# Nanobody substitutions against the copper chaperone PCu(A)C

The target is the copper chaperone PCu(A)C from Actinomadura.

Target sequence: MKRSAAALAAFLLPLAACSAQDADDDGPRLTVTGAYVRQPPMPDMAAGYLTVRNSGTDADTLVAASSDISGEVQLHTTTPEGKMKQVESWAVPARGRLELSMGGDHLMLMRLKRMPKVGDTVTFTLRFTTSPPMTVRAPVKPTGHRPGSPGTEHEHG

Starting nanobody (VHH): QVQLQESGGGLVQPGGSLRLSCAASGDISKVTRFGWYRQAPGHQRELVAVKFSGPLTKYTESVKGRFTISRDNARKMVYLQMNSLKPEDTAVYYCNARRYTFSGDSFEEYDYWGQGTQVTVSS

Predicted complex (target, then binder):
């Protein structure tokens, strides 16, 4: 007397419900806000400003920038003594931000192809060590523009 | 350091032409603009023409269509072609370069000037 009914039920369950962590959640997660260019008095050069926010768990690094109106974009910082200095890169801290501002870190647009005037939009391409390149549209603001003035965008996190 | 030397000035009749030359020496890699300025006796120095490091130029209104600034980077030369000259163009003409530096800890802009060349437009 042999009773053996072995029903092998192969359970093929897709475990798609186990994606509690996305691979994107474990790295830098960058957004760019507050981009603008100040109209210069003459087209020698122009300054660009923006904030890169990182909501991710890992830091990233901004290593280069380019622009549709410029033959060369440089990364500049201001020293504690108030002097400007070209740098090669900026950190974008995990759970933090990189803030470009007047009197601080900024993009310097060299070899301008056209005069940026109020009403224009300038395009930046930002390049990072880890994240894909980001394209950012930056309106041109008046020469005396200050972030946080009434009727201007104020974005710092 | 940038040094500038103008040449090509002189006496010319109204309606005539002159070509000014400016020889630049030293490190011009950081120059953001070359320009021509002029100063008549009893007047302030005024902008005539600017050639920026990109493709842009600027002219004072009274010379538009008559004067042309150009630049030869290989020879480190800047030129001002002056056509249809008028008595009011009589002045000492100066070549200018604006250079910046940010080596080390600072960013500074410097203007460099030549000694000037006299242009006289007279009958």
């Amino acid at each position: 007397m042999k009773r053996s009914a072995a029903a092998l039920a192969a359970f093929l369950l897709p475990l798609a419900a186990c994606s509690a962590q996305d691979a994107d959640d474990d790295g830098p997660r960058l957004t760019v806000t507050g981009a603008y260019v100040r109209q210069p008095p003459m087209p020698d050069m122009a300054a660009g400003y923006l904030t890169v926010r990182n909501s991710g768990t890992d830091a990233d690094t901004l290593v280069a920038a380019s622009s549709d109106i410029s033959g060369e974009v440089q990364l500049h910082t201001t020293t504690p003594e108030g002097k400007m200095k070209q740098v090669e890169s900026w950190a974008v801290p995990a759970r933090g931000r990189l803030e470009l501002s007047m009197g601080g870190d900024h993009l310097m647009l060299m070899r301008l192809k056209r005069m940026p005037k109020v009403g224009d939009t300038v395009t930046f391409t930002l390049r990072f060590t880890t994240s894909p390149p980001m394209t950012v549209r930056a309106p041109v603001k008046p020469t005396g523009h200050r972030p946080g003035s009434p009727g201007t965008e104020h974005e710092h996190g | 350091q940038v040094q500038l030397q103008e040449s090509g000035g002189g006496l010319v009749q109204p309606g005539g032409s002159l070509r000014l030359s400016c020889a630049a020496s030293g490190d011009i890699s950081k120059v953001t603009r070359f320009g021509w300025y002029r100063q008549a006796p009893g007047h302030q120095r005024e902008l005539v023409a600017v050639k920026f490091s990109g493709p842009l130029t600027k002219y004072t209104e009274s010379v538009k269509g008559r004067f042309t600034i150009s630049r030869d980077n290989a020879r480190k030369m800047v030129y001002l072609q002056m056509n249809s000259l008028k008595p009011e163009d009589t002045a000492v003409y100066y070549c200018n370069a604006r250079r910046y530096t940010f080596s080390g800890d600072s960013f500074e802009e410097y203007d460099y000037w030549g000694q000037g060349t006299q242009v006289t437009v007279s009958s």

All structures and binding changes here are a model's predictions for each variant, not measurements.

## Y100S and F107A

Y100S and F107A, both in the binder's CDR3 (numbered sequentially along the chain), are predicted to diminish binding greatly. In the starting design, both aromatic rings rest against target M45. With small side chains in their place, the nanobody cannot be placed reliably on the target. Lost hydrophobic surface is a likely cause, though the two effects cannot be separated. The starting design remains the parent sequence.

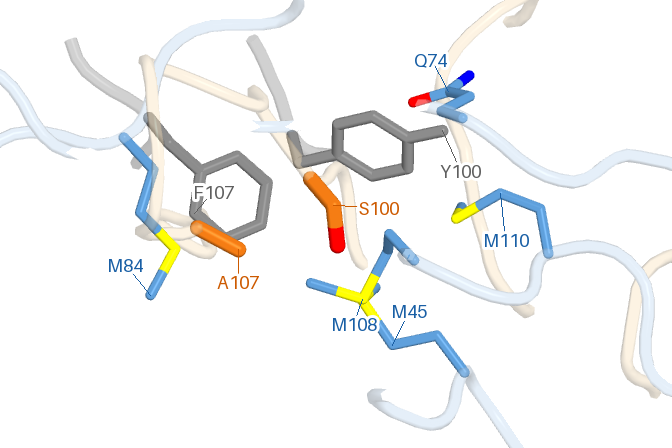
Y100S and F107A near target M45, M84 and M110, with old side chains gray, new ones orange and target residues blue. Only one of the repeated predictions is pictured each time, with dashes for its possible hydrogen bonds; a bond that most other predictions lack is treated as absent in the text.

## T32D, F52Y, F102L and S106G

With T32D, F52Y, F102L and S106G, predicted affinity decreases sharply. In the parent sequence, T32 of CDR1 touches target M45, and F52 of CDR2 lies against target loop residues M42, P43 and D44. In CDR3, F102 only grazes target M84, and S106 has no stable partner.

The variant's binding mode is uncertain, and it is dropped. An aspartate near target D44 might be repelled, but any of the four substitutions could be responsible.

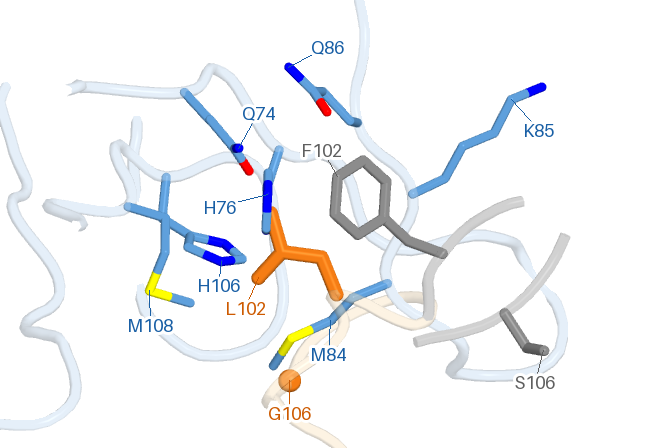
F102L and S106G, shown with target Q74, H76, M84 and Q86.

## S106E and F107Y

The CDR3 variant S106E with F107Y is predicted to bind far more weakly. It puts a charge at a position without a lasting contact and adds a hydroxyl to the ring that meets target M45. Either polar group could be costly to bury, but there is no trustworthy model of the complex to check this against. The parent sequence stays.

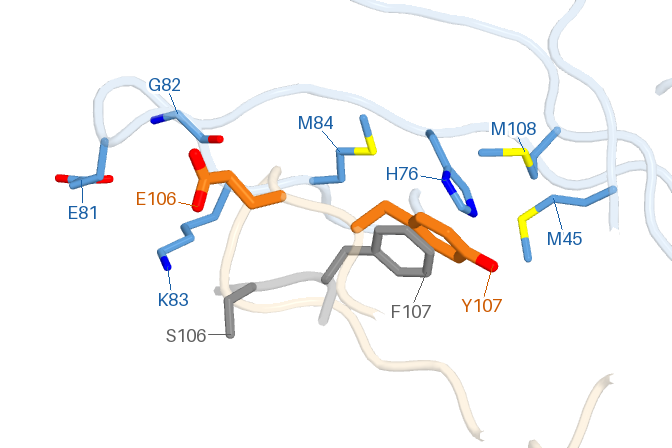
S106E and F107Y beside target M45, H76, K83 and M84.

## T57A, T101S, G104P and E109P

Combining T57A in CDR2 with T101S, G104P and E109P in CDR3 is computed to be highly unfavorable. None of the original residues holds a consistent contact with the target, so lost contacts do not explain why the variant finds no clear binding mode. Proline restricts the backbone and removes an amide hydrogen, so two of them may distort CDR3. None of the four is kept.

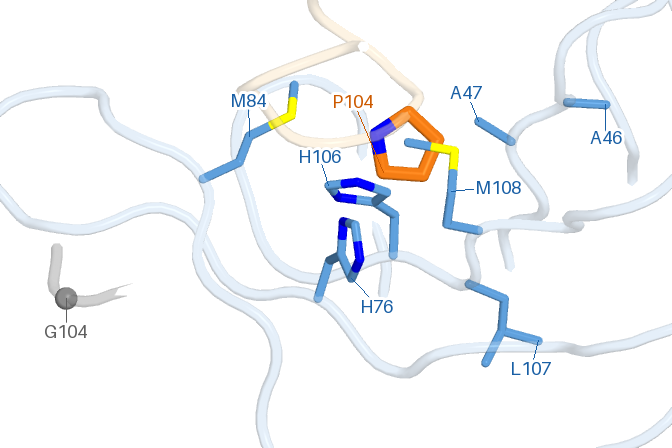
G104P with target H76, M84, H106 and M108.

## S106M and E109I

S106M and E109I in CDR3 are predicted to boost binding. Two polar residues without stable partners become hydrophobic residues that reach the target. Binder M106 lies against target strand residues T79, K83 and K85, where the lysines' long hydrocarbon segments can suit a methionine. Binder I109 meets target M45.

The nanobody also shifts. Its F107 gains contact with target H76, and its D105 touches target K85 and forms a backbone hydrogen bond with Q86, while binder T32 draws away from target M45. The credit belongs to the pair, and both enter the parent sequence.

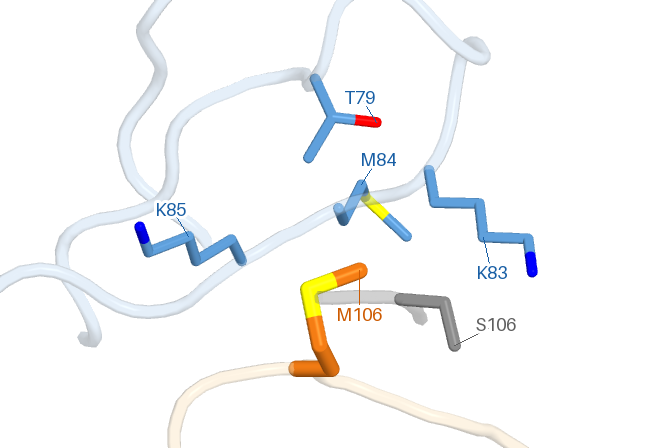
S106M among target T79, K83, M84 and K85.

## F107L

On its own, F107L causes a large decrease in predicted affinity. Binder F107 now sits against target H76, M84 and M110, and its backbone hydrogen-bonds to that of M84. With leucine, no dependable complex emerges. Hydrophobicity alone seems insufficient here, and the shorter, branched side chain may fit the site poorly. F107 is retained.

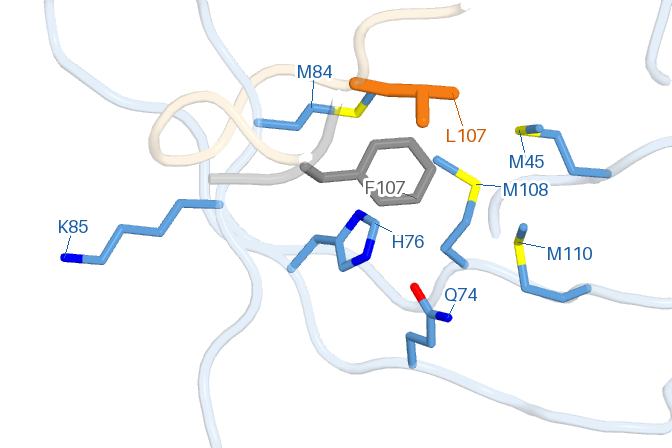
F107L surrounded by target H76, M84 and M110.

## V50L and S53N

The CDR2 pair V50L and S53N is predicted to bind more weakly than the parent sequence. Position 50 only brushes target M42 with either side chain, while N53 makes fuller contact with target R111 than serine does.

However, the nanobody moves. Binder F52 loses target M42, binder M106 loses target K85, and the backbone bond from binder D105 to target Q86 disappears. These losses appear to outweigh the local gain, and the pair is discarded.

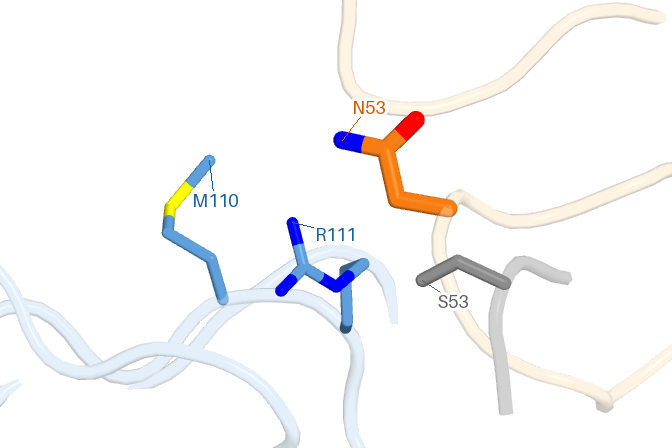
S53N next to target M110 and R111.

## R33T, F52K, Y100H and F102I

Predicted affinity decreases steeply with R33T, F52K, Y100H and F102I. All four replace residues that engage the target. In CDR1, R33 forms a salt bridge with target D44, and in CDR2, F52 covers target M42 through D44. In CDR3, Y100 hydrogen-bonds to target Q74 and touches M110, while F102 leans on target Q86.

The variant has no reliable placement, plausibly because both the loop and the strand contacts are disturbed. The parent sequence is unchanged.

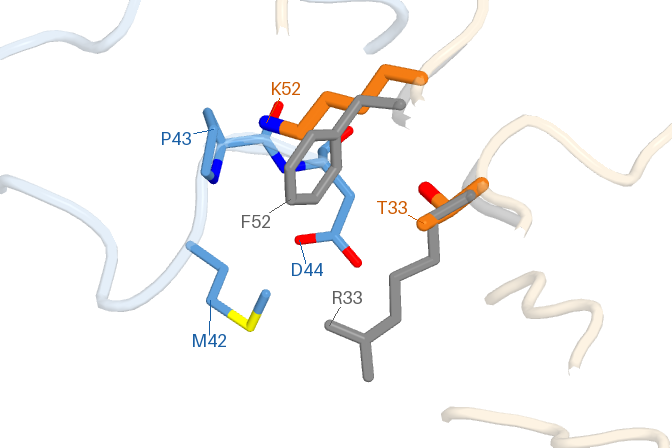
R33T and F52K at target M42, P43 and D44.

## M106S

The reversion M106S is computed to be strongly unfavorable. Methionine spans target T79, K83 and K85, whereas serine reaches only K83. Its neighbors suffer too: binder D105 loses its backbone bond to target Q86, and binder F107 loses target M110.

This isolates the value of M106 when I109 is present, and suggests that the long side chain helps hold CDR3 against the strands. M106 stays.

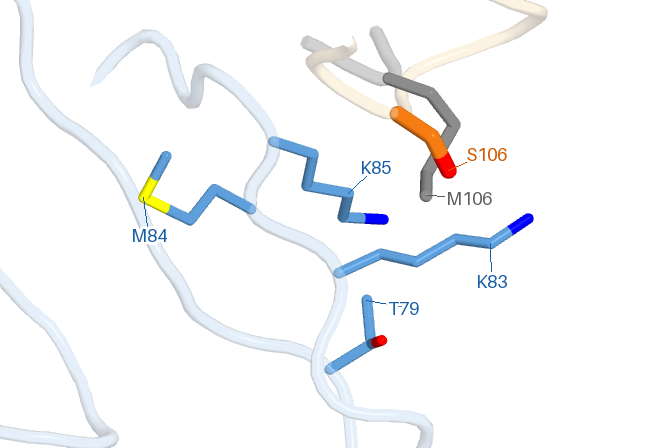
M106S alongside target T79, K83, M84 and K85.

## S53A

With S53A in CDR2, predicted affinity increases. Serine and alanine both make only glancing contact with target R111, and the gain appears elsewhere, between binder R33 and target M42. The local contacts do not explain the result, although removing the hydroxyl may let the binder's loops settle differently. A53 joins the parent sequence.

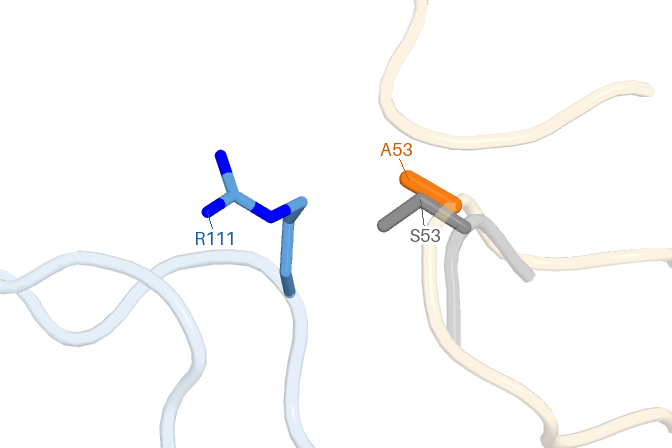
S53A beside target R111.

## F52Y and A53N

Together, F52Y and A53N are predicted to diminish binding severely. Binder F52 lies on target M42, P43 and D44, with A53 just within reach of target R111, but the variant's arrangement is uncertain. The added hydroxyl may crowd the target loop, or asparagine may fit poorly beside it. Both residues appear in earlier unfavorable combinations, but neither is tested alone. The pair is dropped.

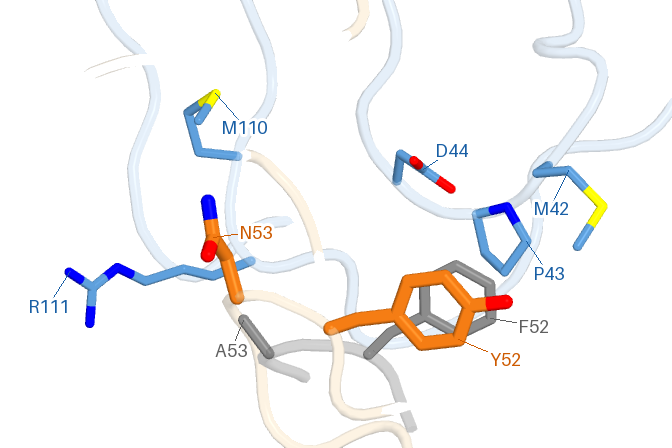
F52Y and A53N with target M42, P43, D44 and R111.

## A53V and F107V

The variant carrying A53V and F107V is predicted to bind much more weakly. It yields no convincing complex and is set aside. Valine at 107 is probably too short to replace a ring that contacts target H76 and M84, in line with the leucine result. Extra bulk at binder position 53, near target R111, may also contribute.

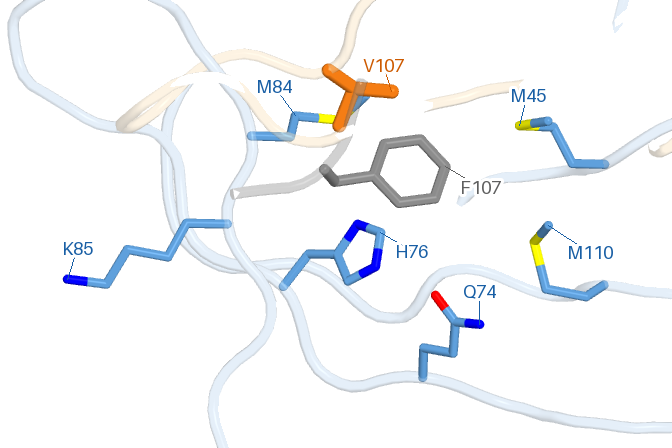
F107V near target H76, M84 and M110.

## F52Y, A53N, M106S and F107A

F52Y, A53N, M106S and F107A are computed to be very unfavorable as a set. The CDR2 pair and M106S have each lowered predicted affinity already, and F107A also removes the ring that meets target H76 and M84. The nanobody cannot be positioned with any certainty, and nothing suggests that the substitutions compensate for one another. The parent sequence stands.

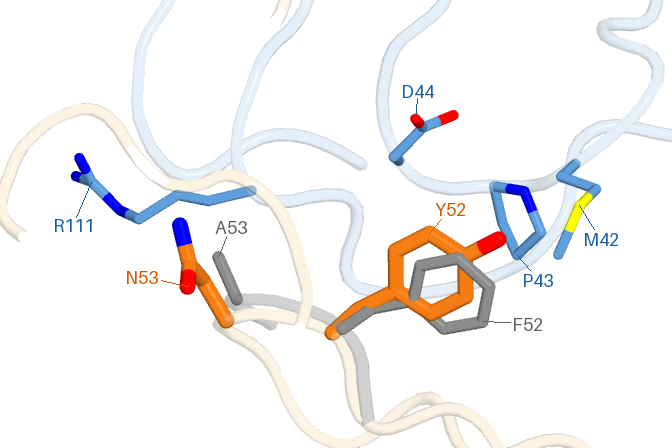
F52Y and A53N facing target M42, P43, D44 and R111.

## T32M, R33H, F102Y and F107M

With T32M, R33H, F102Y and F107M, the nanobody is predicted to bind more tightly. In CDR1, M32 settles against target D44 and M45, which threonine only skims. H33 hydrogen-bonds to target D44, replacing arginine's salt bridge and giving up its contact with M42.

In CDR3, Y102 keeps the contact with target Q86 and adds hydrogen bonds to Q74 and H76, polar partners that suit its new hydroxyl. M107 preserves the contacts with target H76 and M84, including the backbone bond. Flexible, unbranched methionine may adapt to this site in a way that leucine cannot. Binder M106, meanwhile, loses target K83.

All four substitutions enter the parent sequence, and none can be credited individually.

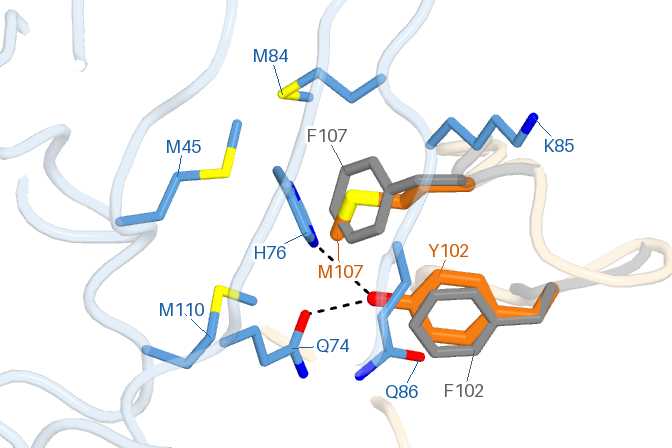
F102Y and F107M among target Q74, H76, M84 and Q86.

## P55L, Y100I, Y102P and D105N

P55L, Y100I, Y102P and D105N bring a large decrease in predicted affinity. In the parent sequence, P55 of CDR2 touches target K113. In CDR3, both tyrosines hydrogen-bond to target Q74, Y102 also bonds to target H76, and D105 forms a salt bridge with target K85.

The variant removes both hydroxyls and the negative charge while adding a proline to CDR3. Any of these could explain its poorly defined binding mode, and none is carried forward.

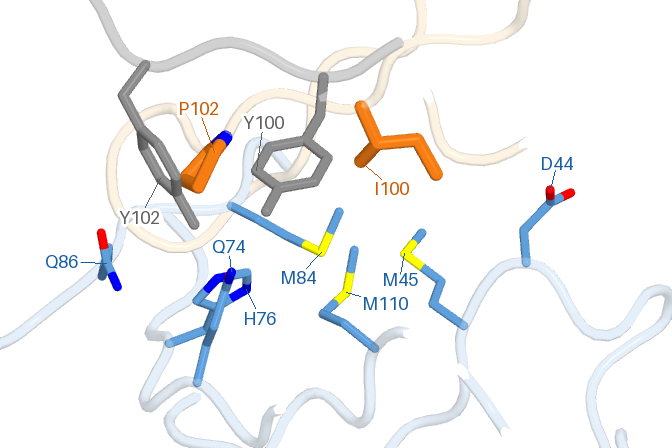
Y100I and Y102P with target Q74, H76, Q86 and M110.

## L56Y

The single CDR2 substitution L56Y is predicted to diminish binding greatly. Leucine bridges two target loops, touching P43 on one and K113 and R114 on the other, whereas tyrosine keeps only P43. Farther away, binder M32 trades target M45 for M110, and binder D105 loses its salt bridge to target K85. The larger, rigid ring seems unable to sit between the loops as leucine does, so L56 is kept.

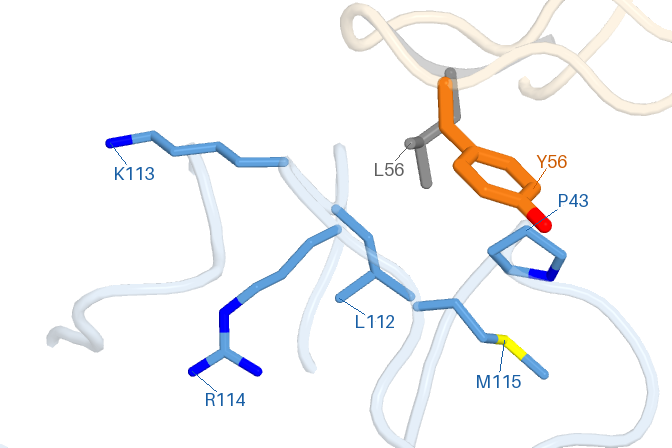
L56Y near target P43, K113 and R114.

## The resulting design

The best design carries T32M, R33H, S53A, F102Y, S106M, F107M and E109I. It is predicted to bind far more tightly than the starting nanobody, and its interface is modelled with confidence.

Final sequence: QVQLQESGGGLVQPGGSLRLSCAASGDISKVMHFGWYRQAPGHQRELVAVKFAGPLTKYTESVKGRFTISRDNARKMVYLQMNSLKPEDTAVYYCNARRYTYSGDMMEIYDYWGQGTQVTVSS

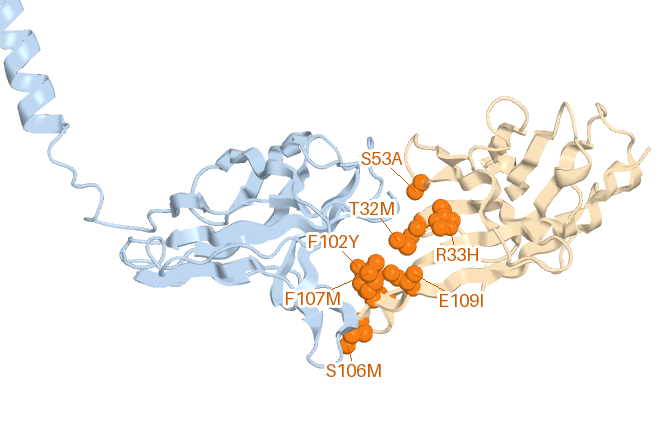
The whole final complex, with the target pale blue, the binder pale orange and the side chains that differ from the start as orange spheres.

## What this target wants from a binder

At the target's M42 to M45 loop, the predictions favor hydrophobic cover from binder M32, F52 and I109, with H33 and R98 giving target D44 a hydrogen bond and a salt bridge. Along the target's R111 to R114 stretch, they favor modestly sized nonpolar residues: binder A53, P55 and L56.

On the target's strands, the favored CDR3 makes backbone hydrogen bonds from positions 105 and 107 to target Q86 and M84. It offers tyrosines at 100 and 102 to the polar patch around target Q74, an aspartate at 105 to target K85, and a long methionine at 106 to target T79. Position 107 takes phenylalanine or, in the final combination, methionine.

Single substitutions give the clearest predicted warnings: avoid tyrosine at 56, serine at 106 and leucine at 107, and prefer alanine to serine at 53. The predictions also disfavor variants with a replacement for F52, asparagine at 53, tyrosine or a small residue at 107, or new prolines in CDR3, though that evidence comes only from combinations.